# Fitting a nanobody to a Bordetella dehydrogenase domain

An arginine projects from a helix of the target, offering both a positive charge and a long stem for a binder to lean against. The target is a 6-phosphogluconate dehydrogenase NADP-binding domain-containing protein from Bordetella, and the binder is a 116-residue nanobody.

Target sequence: MDTISIIGLNDTGAHAARQLLACQPDCDITVYDRDPLRGEAFRGQATLAGSPAEALRESRLIVLALSDPHEIDRVLRRYSDGDVTVTLRGKQVLDLCPHAGDWGRQLAHAIRAAGADYRPSTARELPGLIAGAVSARSP

Starting nanobody: QLQLVESGGGLVQAGGSLRLSCTASGSSDNMGWFRQGPGKEREFVAYIFRGDGETYYADSVKGRFTISRDNAKNTLYLQMNSLKSEDTAVYYCAAQIYLPRRYYVWGKGTRVTVSS

Modelled complex:
Amino acid sequence: MDTISIIGLNDTGAHAARQLLACQPDCDITVYDRDPLRGEAFRGQATLAGSPAEALRESRLIVLALSDPHEIDRVLRRYSDGDVTVTLRGKQVLDLCPHAGDWGRQLAHAIRAAGADYRPSTARELPGLIAGAVSARSP
Amino acid sequence: QLQLVESGGGLVQAGGSLRLSCTASGSSDNMGWFRQGPGKEREFVAYIFRGDGETYYADSVKGRFTISRDNAKNTLYLQMNSLKSEDTAVYYCAAQIYLPRRYYVWGKGTRVTVSS
């Protein structure tokens, strides 16, 4: 019954999607990448979102796998002033490509100010994160 | 509808081995093994992707269990070595089938009991 969205299908994001397909049979998986060929690898296995907004709307648990700060800002409709202008209330964001330094801290604060939990994570943590996130969402 | 039949479960002493099989009545996409111990929630064990054969394992079974499949026979296998009492569970075969959304078909399970 739970739904998980993966935004970004680079090597890290694609690995996350495959681990969720393996580990979470009761979750619907939505994937998005700006390159539609990357989404096609998941046709028939996951929902292919046509936009970041669709992917964000589909799920409370968001796996963010974007290494380019400009793409992150585009997905979150975040301009140079740093505010996130999409609605993130009640969401959890797992960032698999976290950025160090002031930009990364400002992103985390902006995501939290928009109403989401934000957690920097790594691909190595995926099996535990996938199991833990689904269990925590199923009281 | 696709049907999955597991076999190979039984009683085995700790340190022993078992091989589970799951025969599907037709073609499927990715397949995996899950298990449920007494009073516990179902948990992931191992998974294999149809296309490239990439495999994933739960940390608790890595290095001891090996998943494989024979697509020509529609059969999934789980080789379980170095069995521990914690591995006692009903083991379920699962197969993903092609739909606009992900859909899983489950077998009825095969019981594995590991005695000390």

All structures and binding outcomes here are predicted by computation rather than measured. Residues are numbered sequentially along each chain, without an antibody numbering scheme.

The site comprises the target helix bearing that arginine, Arg18, along with Leu21 and Ala22; the following stretch from Gln24 to Ile29; and a separate loop from Gly44 to Thr47. Each round mutates the running best, initially the starting nanobody, and is judged against it.

## Round 1: Gln96→Met

The binder's Gln96 hydrogen-bonds to the backbone of target Gln45. Once methionine is in the sequence, affinity is predicted to be lower, so glutamine stays. The model finds no reliable bound arrangement, leaving the cause uncertain, although methionine lacks the amide that makes this bond.

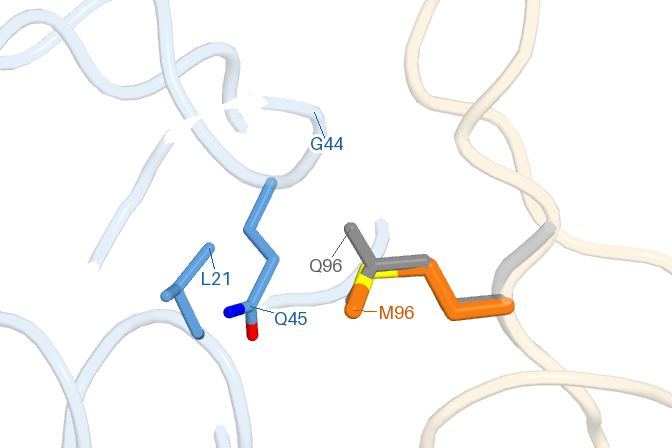
Gln96→Met, with the old side chain in gray, the new one in orange, and target Leu21, Gly44 and Gln45 in blue. Only one of the repeated predictions is pictured each time, with dashes for its possible hydrogen bonds; only those that persist from model to model count as bonds in the text.

## Round 2: Glu54→Met and Arg101→Lys

The binder's Glu54 forms a salt bridge with target Arg18, while its Arg101 lies against target Asp28 and pairs with that charge. Introduce both mutations and what you get is a decline in predicted binding, so neither is kept. The complex cannot be modelled with confidence. Removing the negative charge is a plausible cause, but this round cannot separate the mutations.

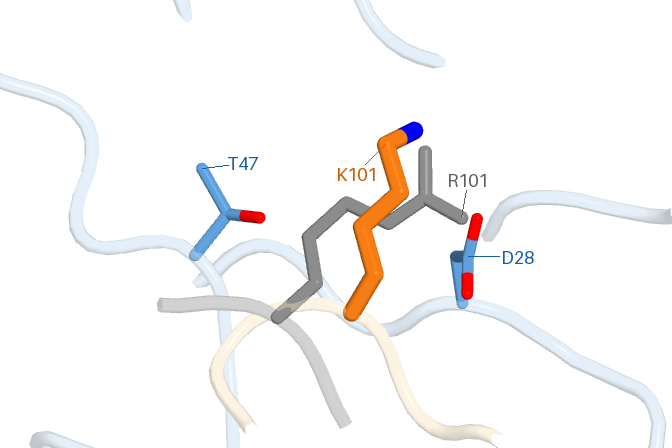
Arg101→Lys beside target Asp28 and Thr47.

## Round 3: Tyr104→His

The binder's Tyr104 rests on target Pro25 and hydrogen-bonds to the backbone of Leu21. Per the model, histidine probably boosts affinity for the target by a wide margin, and it joins the running best.

His104 still meets Pro25 but now bonds to that proline's own backbone, while binder Tyr47 loses contact with target Leu21. A shorter polar side chain may fit this spot more comfortably than tyrosine.

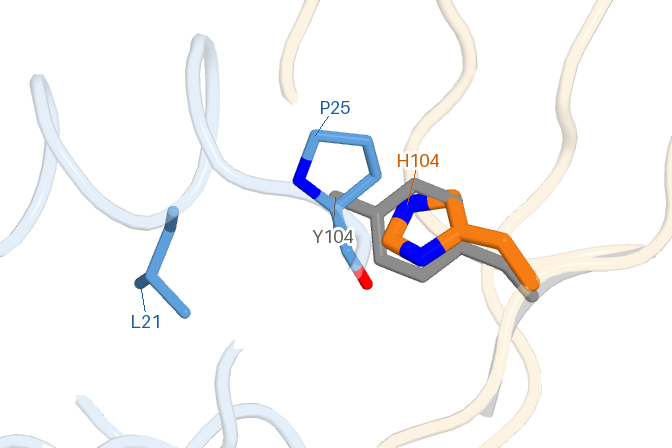
Tyr104→His with target Leu21 and Pro25.

## Round 4: Arg102→Lys

The binder's Arg102 leans on target Leu21 and hydrogen-bonds to the backbones of Leu21, Gln24 and Cys27. With lysine in the sequence, affinity is expected to be lower, and arginine remains.

Lys102 still touches Leu21 but bonds only to Cys27, and binder Arg101 loses its packing against target Asp28. Arginine's broad guanidinium group can probably span backbone carbonyls that lysine's single amine cannot reach together.

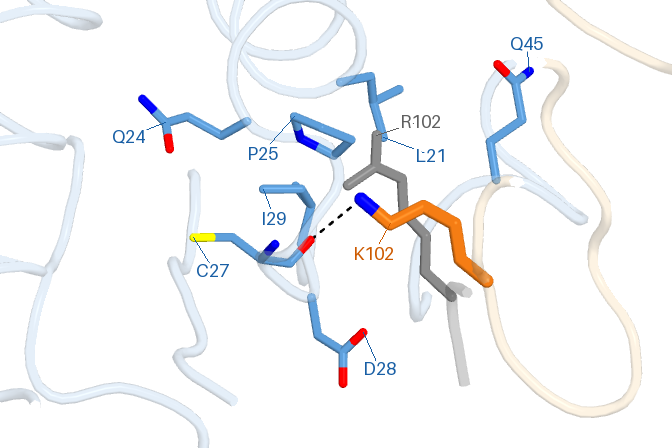
Arg102→Lys among target Leu21, Gln24, Pro25 and Cys27.

## Round 5: Tyr47→Ile

The binder's Tyr47 sits against target Ala22. Introduce isoleucine and what you get is a steep decline in modelled binding, so tyrosine is retained. No trustworthy complex emerges to explain this, though a short, branched side chain may cover the helix less well than a flat ring.

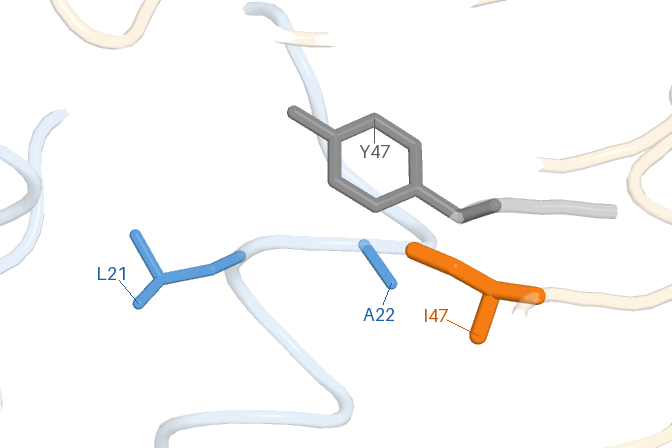
Tyr47→Ile near target Leu21 and Ala22.

## Round 6: Tyr98→Trp

In the running best, Tyr98 lies along target Gly44, Gln45 and Ala46 and hydrogen-bonds to the Ala46 backbone. According to the model, tryptophan probably raises affinity, and it is carried forward.

Trp98 covers the same residues without the hydrogen bond. Glycine and alanine leave the loop's backbone accessible, and the larger indole ring plausibly gains enough from lying across it to outweigh the lost bond.

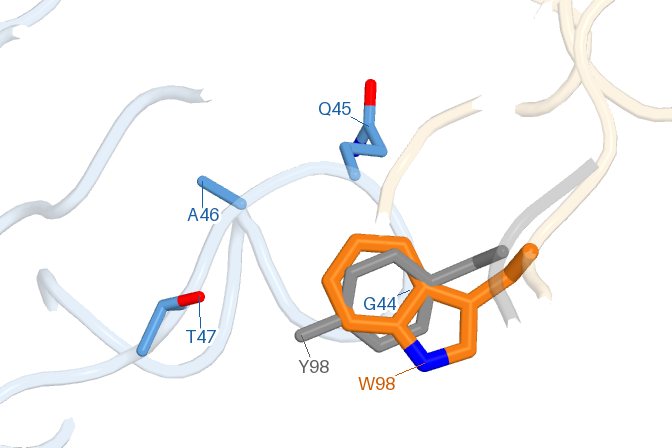
Tyr98→Trp beside the target loop from Gly44 to Thr47.

## Round 7: Trp98→Asp

The binder's Trp98 spans target Gly44 to Ala46. Once aspartate takes its place, predicted affinity is lower, and the mutation is dropped.

Asp98 makes no lasting contact with the target, although binder Arg101 now touches target Met1. A small charged side chain probably prefers water and leaves the loop uncovered.

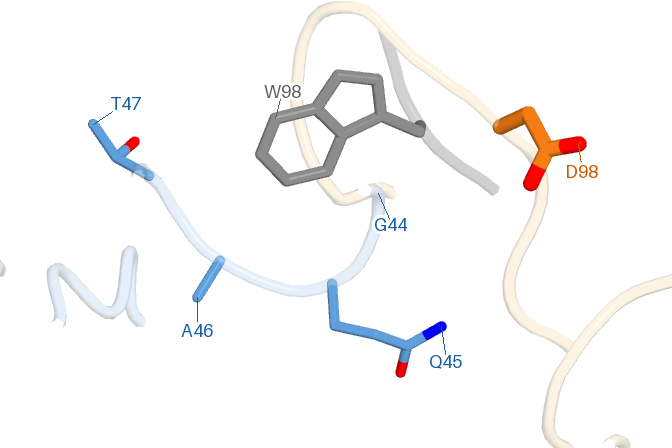
Trp98→Asp with target Gly44, Gln45, Ala46 and Thr47.

## Round 8: Trp98→Phe and His104→Phe

The binder's Trp98 covers the target's Gly44 loop, and its His104 both touches and hydrogen-bonds to target Pro25. Put phenylalanine at both positions and you get a large fall in predicted binding, so the running best stands.

The model cannot place this variant reliably. Phenylalanine offers less surface than tryptophan and cannot make histidine's hydrogen bond, so either mutation, or both, could be responsible.

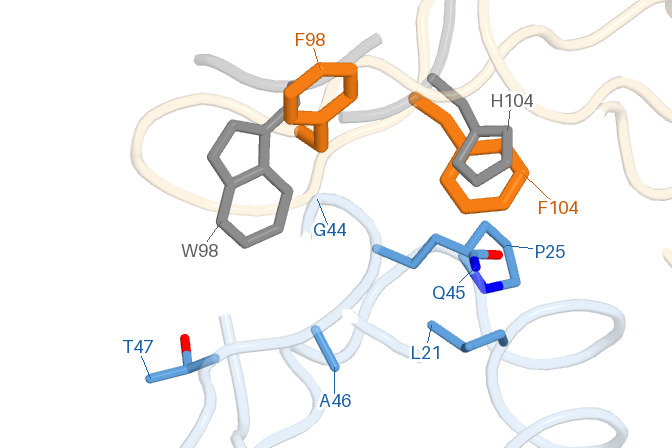
Trp98→Phe and His104→Phe with target Leu21, Pro25 and Gly44 to Thr47.

## Round 9: Tyr56→Trp and Pro100→Gly

The binder's Tyr56 lies across target His15, Arg18, Gln19 and Ala22, whereas its Pro100 has no consistent partner on the target. Per the model, the pair of mutations probably boosts affinity, and both enter the running best.

Trp56 meets the same helix residues, and Gly100 likewise has no steady partner, so the contacts do not explain the gain. A larger ring might cover the helix more fully, or glycine might relax the binder's loop, but neither can be credited alone.

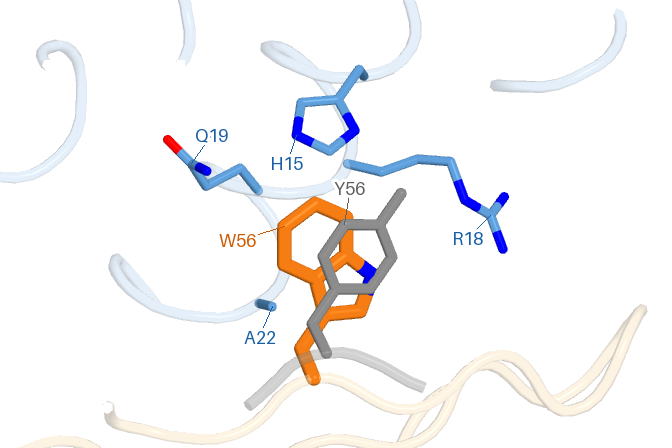
Tyr56→Trp against target His15, Arg18, Gln19 and Ala22.

## Round 10: Arg101→Lys

The binder's Arg101 now touches target Met1 and forms a salt bridge with Asp28. Once lysine is in the sequence, computed affinity is about the same, and the running best keeps arginine.

Lys101 preserves the salt bridge and gives up Met1, suggesting that either positive side chain serves. This also points toward Glu54→Met as the trouble in round 2, although the surrounding sequence has since changed.

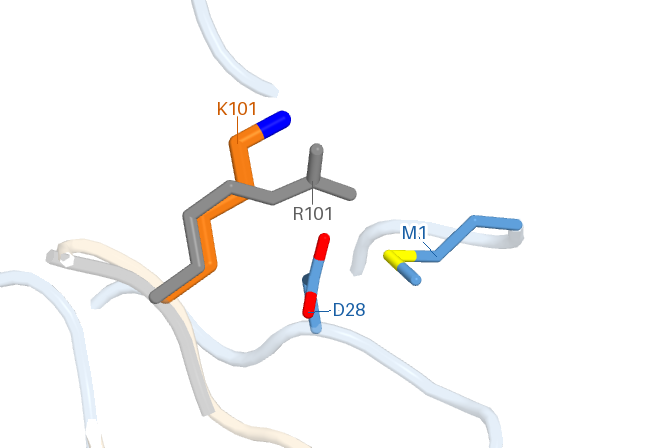
Arg101→Lys with target Met1 and Asp28.

## Round 11: Phe49→Ile

The binder's Phe49 nestles against target Arg18, Leu21 and Ala22. Introduce isoleucine and the result is a sharp decline in predicted binding, so phenylalanine stays.

Ile49 reaches only Arg18. Binder Asp52 also loses its salt bridge to that arginine, and binder Arg102 no longer rests on target Pro25 and Gln45. The ring appears to seat the helix in a way that supports neighbouring contacts, which hydrophobicity alone does not ensure.

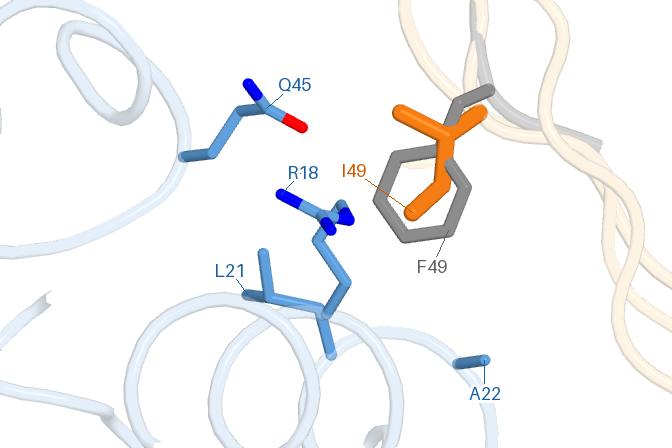
Phe49→Ile with target Arg18, Leu21, Ala22 and Gln45.

## Round 12: His104→Asn

The binder's His104 sits on target Pro25 and bonds to its backbone. Per the model, asparagine probably does not alter affinity appreciably, and histidine remains in the running best.

Asn104 reproduces both interactions, though binder Phe49 loses touch with target Ala22, and binder Arg102 with target Gln45. A compact hydrogen-bond donor seems sufficient here, with or without a ring.

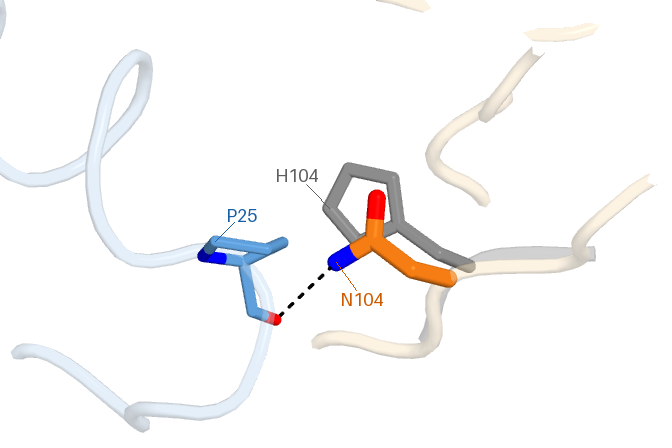
His104→Asn beside target Pro25.

## Round 13: Trp98→Leu

The binder's Trp98 stretches over target Gly44, Gln45 and Ala46. Once leucine is in place, affinity is predicted to be lower, and the mutation is set aside.

Leu98 contacts only Gly44, and binder Arg102 loses its packing against target Pro25 and Gln45. Leucine is hydrophobic, but probably lacks the breadth to cover this loop.

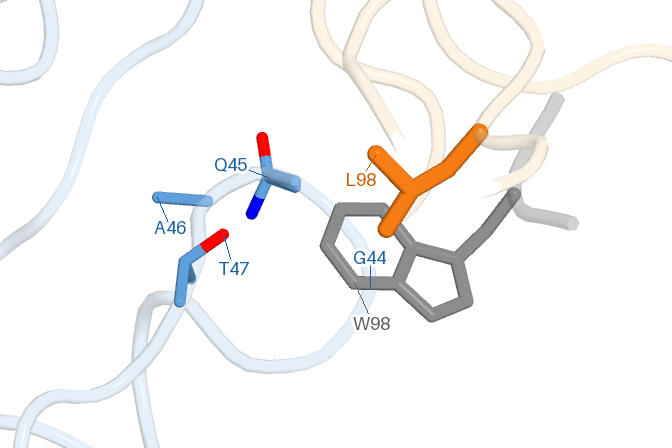
Trp98→Leu alongside target Gly44 to Thr47.

## Round 14: Trp98→Arg

Here the binder's indole over target Gly44 to Ala46 gives way to a long, positively charged side chain. Introduce arginine and what you get is weaker modelled binding, so tryptophan is kept. Arg98 only grazes Gly44, suggesting that flexible length cannot replace a rigid aromatic face.

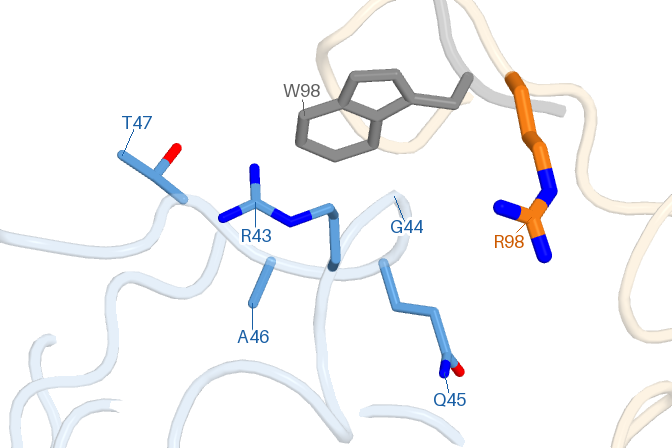
Trp98→Arg near target Arg43 to Thr47.

## Round 15: Glu54→Tyr

The binder's Glu54 lies against target Arg18 and forms a salt bridge with it. By the model's estimate, tyrosine probably lowers affinity for the target, and glutamate stays. Tyr54 keeps the packing but loses the salt bridge, so the negative charge likely supplies something that a ring cannot.

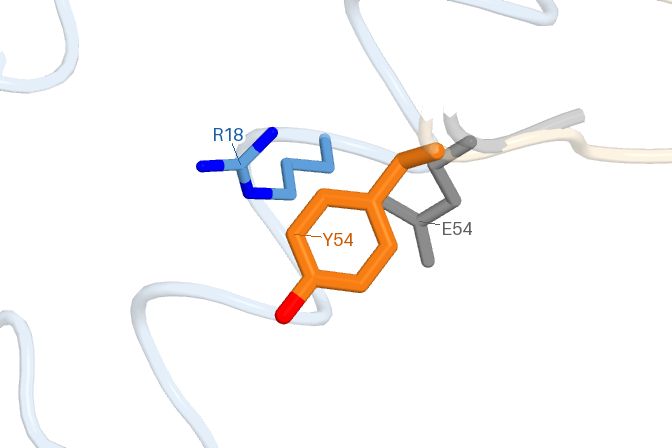
Glu54→Tyr beside target Arg18.

## Round 16: Asp52→Trp and Glu54→Phe

The binder's Asp52 and Glu54 both pair with the charge of target Arg18. Once the two aromatic residues are in the sequence, affinity is expected to be much lower, and neither is adopted.

Phe54 still lies against Arg18, Trp52 finds no stable contact, and the salt bridges are gone. The drop exceeds that of round 15, consistent with Arg18 losing all its acidic partners on the binder, although added bulk may also contribute.

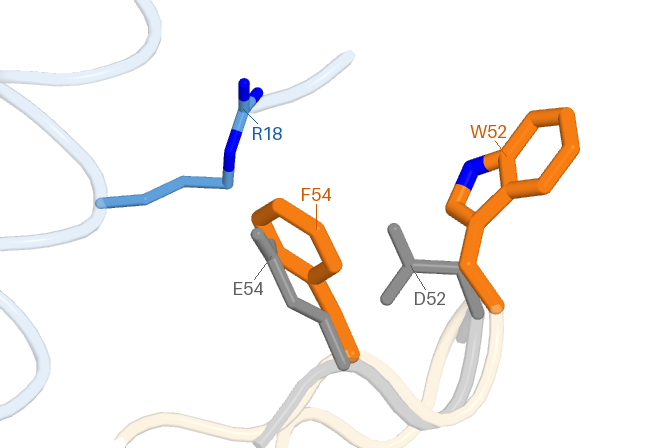
Asp52→Trp and Glu54→Phe with target Arg18.

## Round 17: Asn30→Tyr and Phe49→Tyr

The binder's Asn30 hydrogen-bonds to target Gln45, and its Phe49 fits against target Arg18, Leu21 and Ala22. Introduce tyrosine at both and you get a large decline in predicted binding, leaving the running best unchanged.

No dependable structure shows why. Position 49 may have no room for a hydroxyl, or the larger residue at position 30 may disrupt the bond to Gln45; the effects cannot be separated.

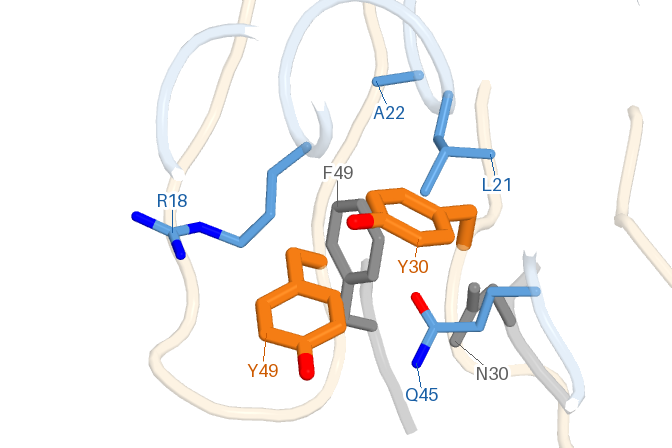
Asn30→Tyr and Phe49→Tyr with target Arg18, Leu21, Ala22 and Gln45.

## What this target wants from a binder

The best design overall comes from round 9 and carries Tyr56→Trp, Tyr98→Trp, Pro100→Gly and Tyr104→His. It is predicted to bind far better than the starting nanobody, through a confidently modelled interface.

Final nanobody: QLQLVESGGGLVQAGGSLRLSCTASGSSDNMGWFRQGPGKEREFVAYIFRGDGETWYADSVKGRFTISRDNAKNTLYLQMNSLKSEDTAVYYCAAQIWLGRRYHVWGKGTRVTVSS

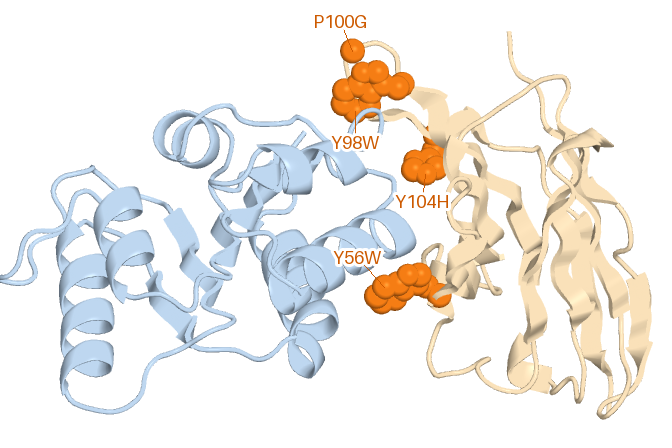
The final complex, with the target in pale blue, the binder in pale orange and the side chains that differ from the start as orange spheres.

At the target helix, the predictions favor acidic binder residues at 52 and 54 to meet Arg18, with aromatic cover from the binder's Tyr47, Phe49 and Trp56. The support for Trp56 comes only in combination with Gly100.

Along the target stretch around Pro25, they favor arginine at binder position 102 to bond with the backbone, and a compact donor, histidine or asparagine, at 104. Either arginine or lysine at 101 can pair with target Asp28. Over the target's Gly44 loop, they favor a broad ring at binder position 98, with tryptophan ahead of tyrosine, and glutamine at 96. The binder's Phe34, Arg42, Phe44 and Trp106 also contact the target, but their importance is untested.

The predictions argue against replacing the rings at 47 and 49 with isoleucine, trading the acids facing Arg18 for aromatics, substituting lysine at 102, or putting an aliphatic or charged side chain at 98.